# Side-chain replacements in a minibinder against FliW

A loop phenylalanine stood out on the flagellar assembly factor FliW from Paenibacillaceae: three hydrophobic side chains of the starting 65-residue minibinder converged on it. All structures were modeled, and every statement about binding is a prediction drawn from those models, not a measurement.

Target sequence: MITMLHDVTIQLQGSILGFEAHNEYRIDVIEENDQFANLQSIEDPNISFLVTSPFSFHEQYVFELEESIKSTLQVESQEEVAVLAIVTIHEKFMESTMNLLAPIVINTKSLIGRQIVLPPDSGYKTSEPLFAPISKESGE

Starting binder: SLRIPQKPPSKPLTKVDIMYAVVKFLEANAWGEEHKREIVEHAKEKMKPDFTLAEQEEVLRRVAN

Co-folded model of the target and the binder:
């Protein structure tokens, strides 16, 4: 749950792509909305990301955590894992997206996390719609 | 490997909830009061195409509190 990370500092160990110099981040869950947070670099106040729980938008979101990543994060069970997706807000707000291909995975006990990249055949995209698309096709 | 996750979804978010979160995020990262005012004005413009007046008023009410 994203709320258990409120007001904590996590170690991402330079894993956010393009931001490898930034290792420590503070998480501040946005008031009244326990599904969004500010992910703020400790090292640079000008670096922050809007993140969300991807399960709020994509209930079928699922992936396998590789053994090497489990070891790095010190994960023993899925109950220890929180998942964040970086949100991109578009000029046209309804076109805003979340990155489901490269989730941030955090062990809530160790406070160690990493942005990981899912296998290319996962079917998830870096720019998955945040808002529901046009109503489902009539597929009778 | 470890399968992540299989929990039921969180409660639904409305576009009002999401716009509020965006404004609060931008305000937390603003360089001053003038920038915060610009963020709110920009949010008003972003809402015009797709939000009802009631939805817009609710976002602005929440942001002001």
């Amino acid at each position: 749950m994203i709320t258990m990370l409120h007001d904590v500092t996590i170690q991402l160990q330079g894993s956010i792509l393009g931001f490898e110099a930034h290792n420590e981040y503070r998480i501040d869950v946005i008031e009244e909305n326990d599904q969004f947070a500010n992910l703020q670099s400790i090292e640079d106040p000008n670096i922050s990301f809007l993140v969300t729980s991807p399960f709020s938008f994509h209930e079928q979101y699922v992936f396998e955590l590789e053994e090497s990543i489990k070891s790095t994060l010190q994960v023993e069970s899925q109950e220890e894992v929180a998942v964040l997706a970086i949100v991109t807000i578009h000029e046209k707000f309804m076109e805003s997206t979340m990155n489901l291909l490269a989730p941030i995975v955090i062990n809530t006990k160790s406070l160690i996390g990493r942005q990981i990249v899912l296998p290319p055949d996962s079917g998830y995209k870096t720019s998955e719609p945040l808002f529901a698309p046009i109503s489902k096709e009539s597929g009778e | 490997s470890l399968r992540i996750p299989q929990k039921p979804p969180s409660k639904p978010l409305t576009k009002v909830d999401i716009m509020y979160a965006v404004v609060k995020f931008l305000e937390a990262n603003a360089w001053g009061e003038e920038h915060k005012r610009e963020i709110v004005e920009h949010a008003k413009e972003k809402m015009k195409p797709d939000f009802t007046l009631a939805e817009q008023e609710e976002v602005l009410r929440r942001v002001a509190n």

That phenylalanine, target F93, met binder I18, M19 and F51. The binder's first helix also covered target F36 and L50, while its N-terminal strand paired with target F63 and L65. Each trial was made from and compared with the reference, the best design so far.

## The N-terminal arm and first helix

Trial 1 combined Q6K and L26E, and predicted affinity increased. In the loop after the binder's strand, Q6 had only grazed target Q78, whereas lysine, with its longer aliphatic stem, rested against it. Helix position 26 made no steady target contact before or after. Elsewhere, binder K15 gained target M94, and binder R62 lost its salt bridge to target E32. Both replacements entered the reference, their separate contributions unknown.

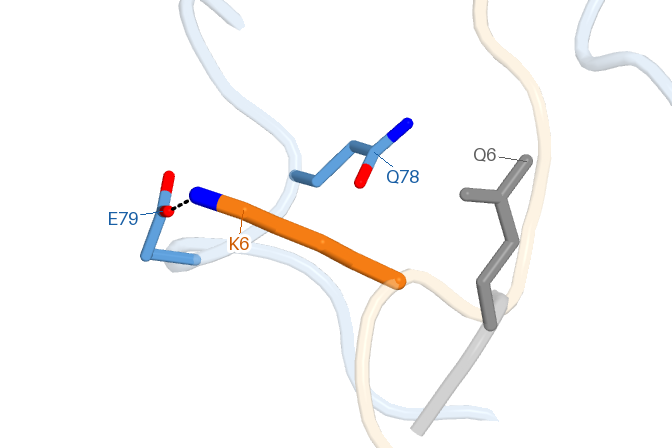
Q6K beside target Q78 and E79, with the old side chain gray, the new one orange and target residues blue. Throughout, dashed lines are the polar contacts of just the one model drawn; the text counts only contacts that most of the models share.

In trial 2, F25Y and F51L decreased predicted affinity. The helix tyrosine kept the packing against target N38, F49 and L50 and formed hydrogen bonds to target S48, while the loop leucine still met target F93. The new bonds may not have repaid the cost of burying a hydroxyl, or leucine may have substituted poorly for an aromatic ring.

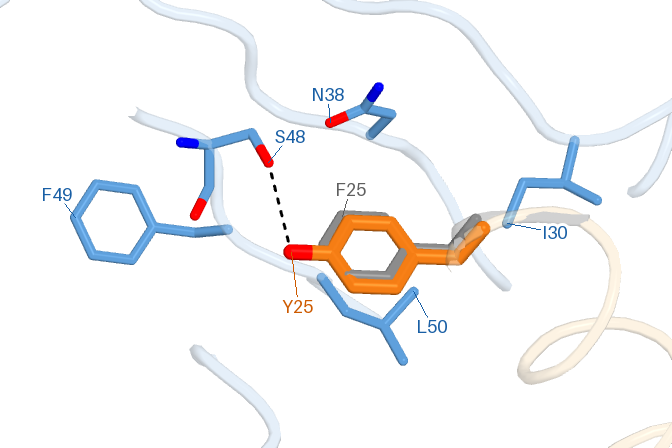
F25Y with target N38, S48, F49 and L50.

I4V and K46R left predicted affinity about the same in trial 3 and were not kept. Valine, β-branched like isoleucine and suited to strands, preserved the backbone pairing with target F63 and lay against target L65 and V81. In the third helix, arginine made closer contact with target F93, without evident benefit.

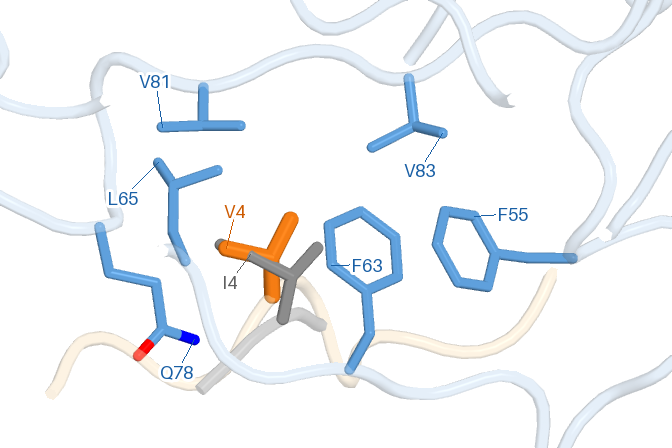
I4V with target F63, L65 and V81.

Trial 4 introduced L2Q and A21Y, and predicted affinity decreased. Binder L2 had paired with the backbone of target L65 and packed against target K70, S77 and Q78; glutamine only skimmed this site. In the helix, A21 had sat against target F36, but tyrosine met target I30 and N33 instead. A loosened strand or excess bulk in the helix could each have been responsible.

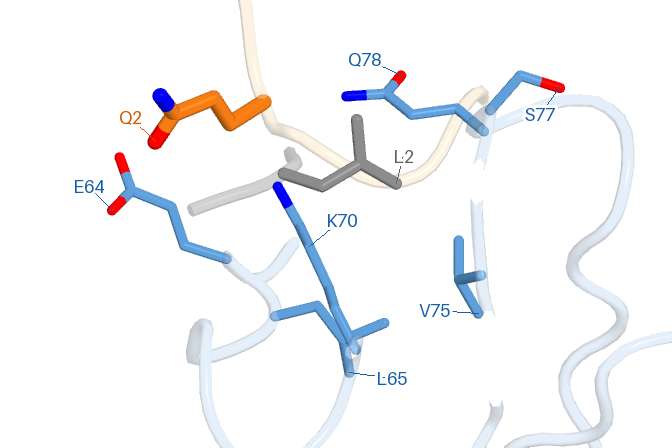
L2Q with target L65, K70, S77 and Q78.

## Contacts around target F93

Trial 5 made the loop replacements D50H and F51I, and predicted affinity decreased sharply. The original residues had touched target M94 and F93, respectively. The variant could not be placed reliably, so disruption of that patch remained an inference.

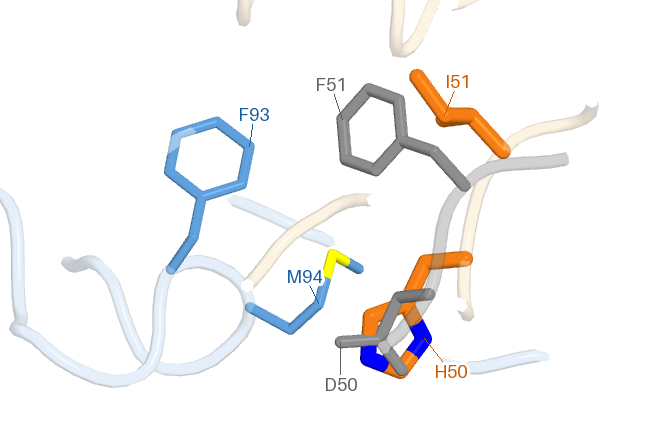
The site of D50H and F51I, with target F93 and M94.

With M19R and A30G, trial 6 gave a large decrease in predicted affinity. Binder M19 had leaned on target F93, while A30, in the second helix, had brushed target P45 and N46. No dependable complex emerged. Arginine may have brought charge into a nonpolar patch, and glycine may have destabilized its helix.

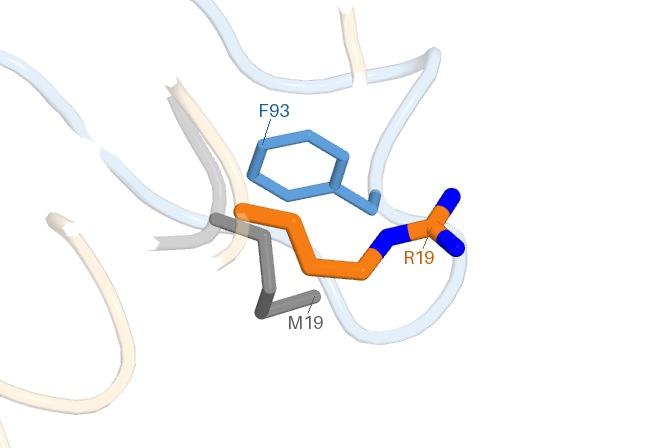
The site of M19R, with target F93.

R3F and F51M, in trial 7, greatly decreased predicted affinity. Binder R3 had lain across target V62 and E64, where its positive charge suited the glutamate. That charge and the ring facing target F93 were removed together, and the modeled pose was too uncertain to show which mattered.

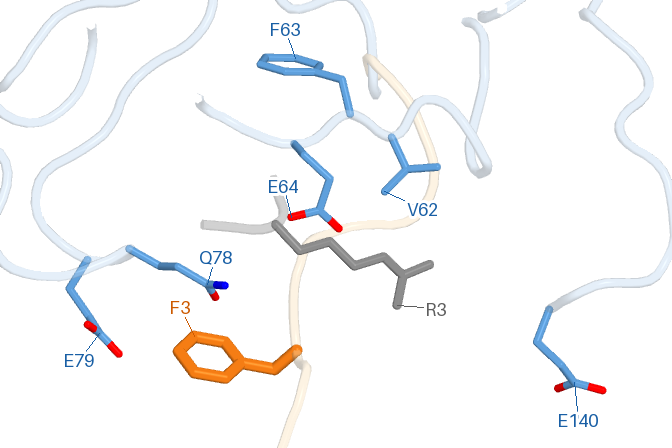
R3F laid onto the earlier pose, with target V62, F63 and E64.

## The paired strand and following loop

Trial 8 paired L2E with A30G, and predicted affinity decreased. Glutamate lost leucine's backbone pairing with target L65 and its packing, while glycine gave up a faint contact with target P45 and N46. As with glutamine, the result suggested that binder position 2 preferred a nonpolar side chain.

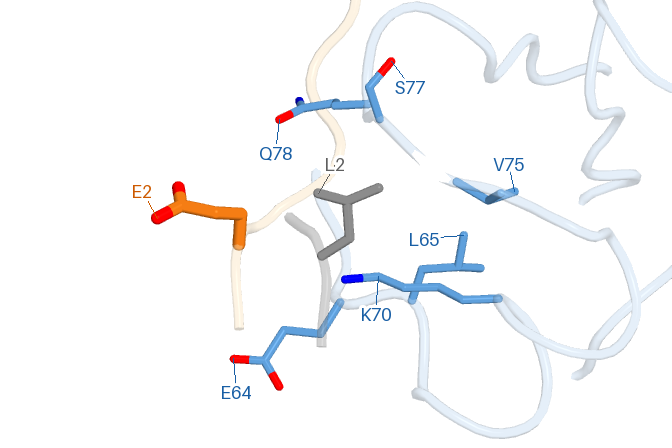
L2E with target L65, K70, S77 and Q78.

After P9F and A30Y in trial 9, predicted affinity decreased steeply. In the reference, loop residue P9 had rested on target F55. Neither new aromatic ring found a steady partner, and binder K15 lost target M94. These modest changes did not explain the size of the decrease.

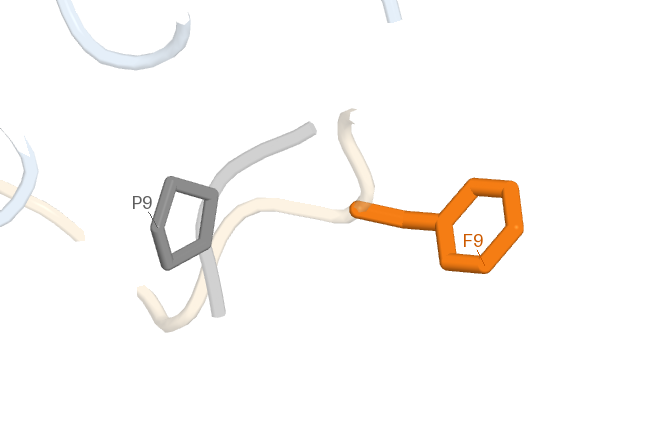
P9F with the old binder laid onto the new pose and no target residue close enough to draw.

Trial 10 placed L2E and I4L in the strand, which decreased predicted affinity. Here glutamate retained the backbone bond to target L65 but lost the packing against target K70 and S77. Leucine kept its hydrophobic neighbors yet lost the backbone bond to target F63, consistent with β-branching helping to hold the strand.

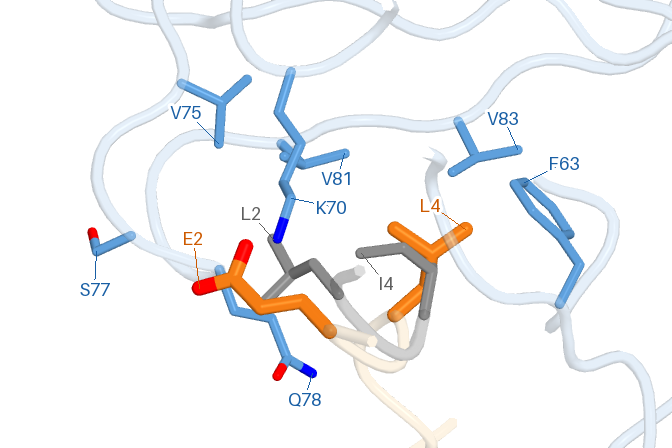
I4L and L2E with target F63, K70, S77, Q78 and V81.

K6M and P9S made little difference to predicted affinity in trial 11, and the reference stood. Methionine scarcely reached target Q78, and serine lost proline's contact with target F55. Those loop contacts therefore appeared dispensable, although new packing between binder I4 and target L65 may have compensated.

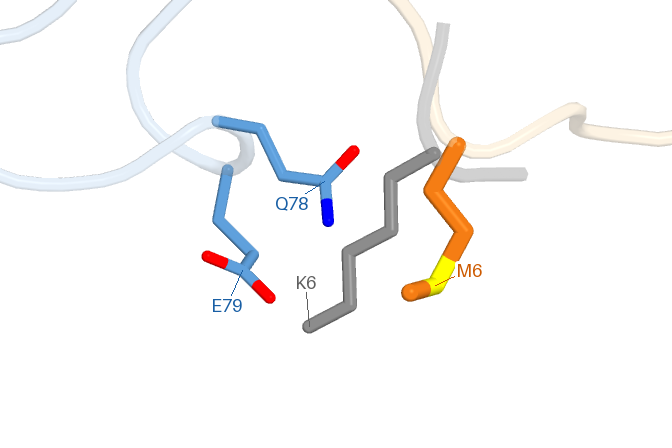
K6M with target Q78 and E79.

## The hydrophobic faces of helix and strand

Trial 12 combined R3V and F25V, and the decrease in predicted affinity was large. Binder F25 had spanned target N38, S48, F49 and L50, a surface valine was probably too small to cover. The strand also lost its positive charge beside target E64. No trustworthy pose was available to check either explanation.

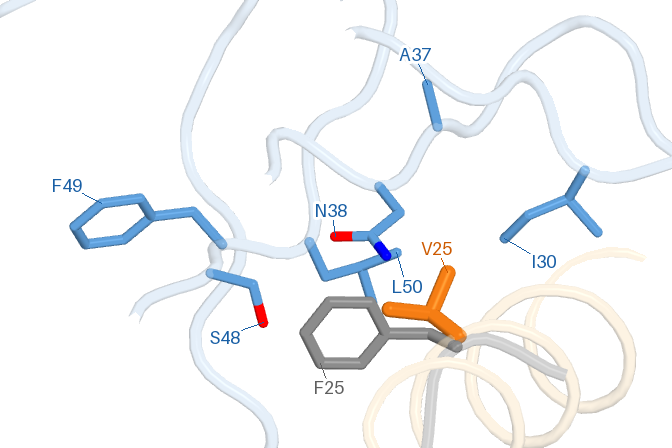
F25V laid onto the earlier pose, with target N38, S48, F49 and L50.

In trial 13, I4L and P9I strongly decreased predicted affinity. The binder shifted: position 4 left target F63 and V81, and position 9 moved from target F55 to target L17. Binder residues 1 to 3 also lost contacts, suggesting that the strand had slipped from its site.

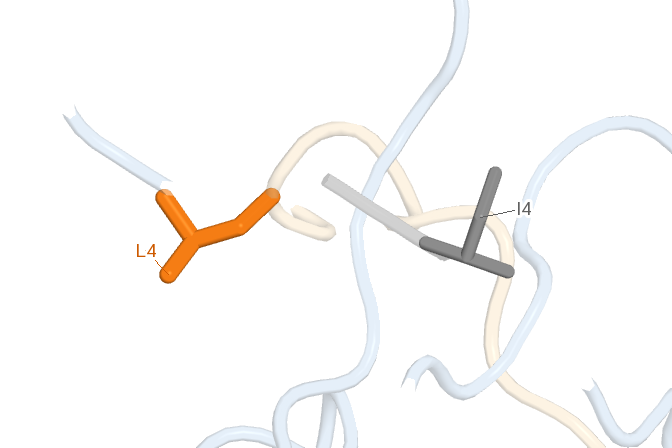
I4L with the old binder laid onto the new pose and no target residue near enough to show.

K11Y and I18T followed in trial 14, where predicted affinity decreased markedly. Binder loop residue K11 had hardly touched target S56, but helix residue I18 had nestled among target F36, F57, F93 and F131. Smaller, polar threonine plausibly suited this aromatic cluster poorly, though the variant's placement was unresolved.

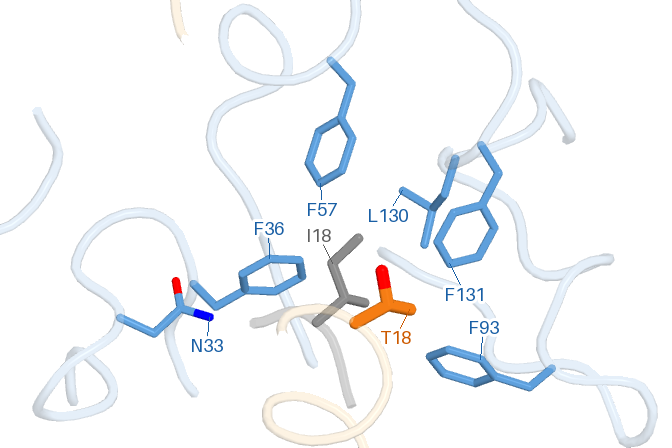
I18T laid onto the earlier pose, with target F36, F57, F93 and F131.

Trial 15 put A21G and A28L in the first helix, and predicted affinity decreased by a wide margin. Binder A21 had packed against target F36, and A28 had grazed target N38. No reliable pose was found. Glycine may have weakened both helix and packing, or leucine may have crowded the interface.

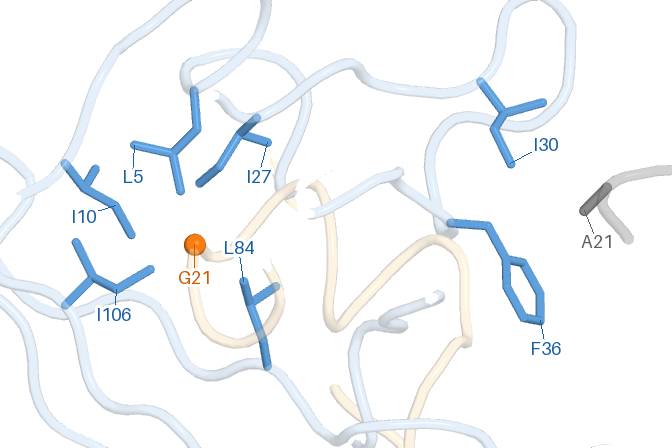
A21G laid onto the earlier pose, with target residues including I30 and F36.

## The loop beside target Q78

P5Q and H42K increased predicted affinity in trial 16, and both were carried forward. Binder P5 had touched target F55 and V62; glutamine kept the latter contact and added a backbone hydrogen bond to target Q78. Neighboring K6 now lay against target F55 and hydrogen-bonded to the backbone of target Q78 and V81. Removing proline frees a backbone NH and relaxes the chain, which may have allowed this arrangement. Position 42, in the third helix, had no steady target contact in either form, but an indirect contribution was not excluded.

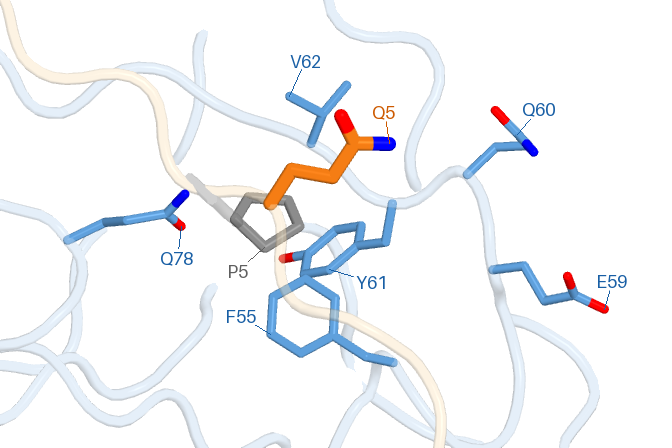
P5Q with target F55, V62 and Q78.

Trial 17 restored two starting residues through Q5P and K6Q, and predicted affinity decreased. Proline returned to target F55, the hydrogen bonds to target Q78 and V81 disappeared, and binder L2 and I4 lost their packing against target L65. Because binder E26 and K42 remained, this supported a contribution from Q5 and K6 as a pair.

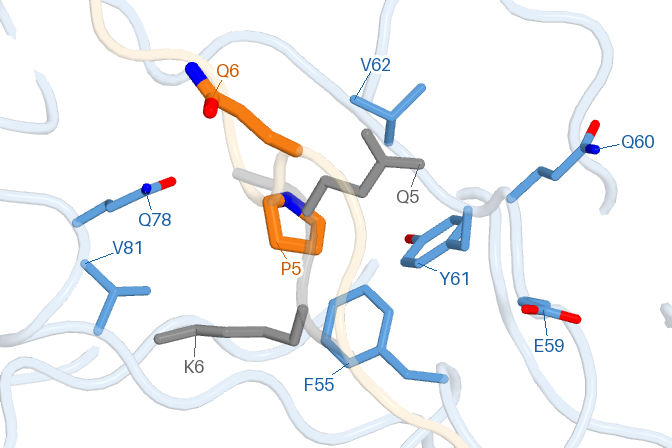
Q5P and K6Q with target F55, V62, Q78 and V81.

## The interface as a whole

The best design came from trial 16. It carried P5Q, Q6K, L26E and H42K, with a confidently modeled interface and a large increase in predicted affinity over the start.

Final binder: SLRIQKKPPSKPLTKVDIMYAVVKFEEANAWGEEHKREIVEKAKEKMKPDFTLAEQEEVLRRVAN

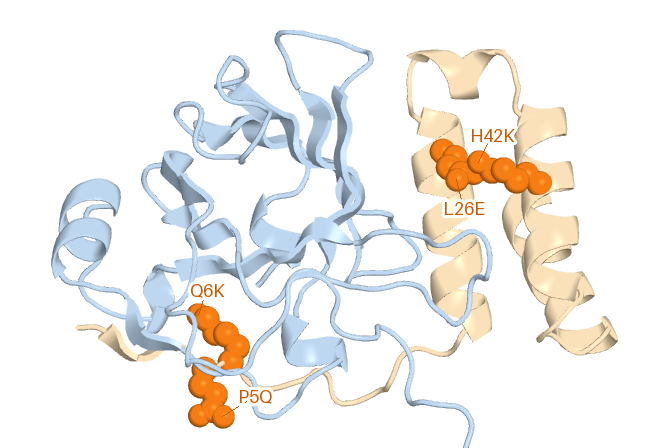
The final complex, with the target pale blue, the binder pale orange and side chains that differ from the start as orange spheres.

The predictions favored a binder strand paired with target F63 and L65, carrying leucine at position 2, arginine at 3 beside target E64, and β-branched isoleucine or valine at 4. In the following loop, they favored glutamine and lysine at 5 and 6, together hydrogen-bonding to target Q78 and V81. The favored helical face was hydrophobic: binder I18 in the phenylalanine cluster, small A21 against target F36, and F25 across target F49 and L50, with binder M19 and loop residue F51 against target F93.

Because replacements came in pairs, these individual preferences remained inferences. The predictions disfavored designs with polar or charged residues at binder positions 2, 18 or 19, hydrophobic residues at 3, leucine at 4, bulky side chains at 9, glycine in the helices, or any tested substitute for the phenylalanines at 25 and 51.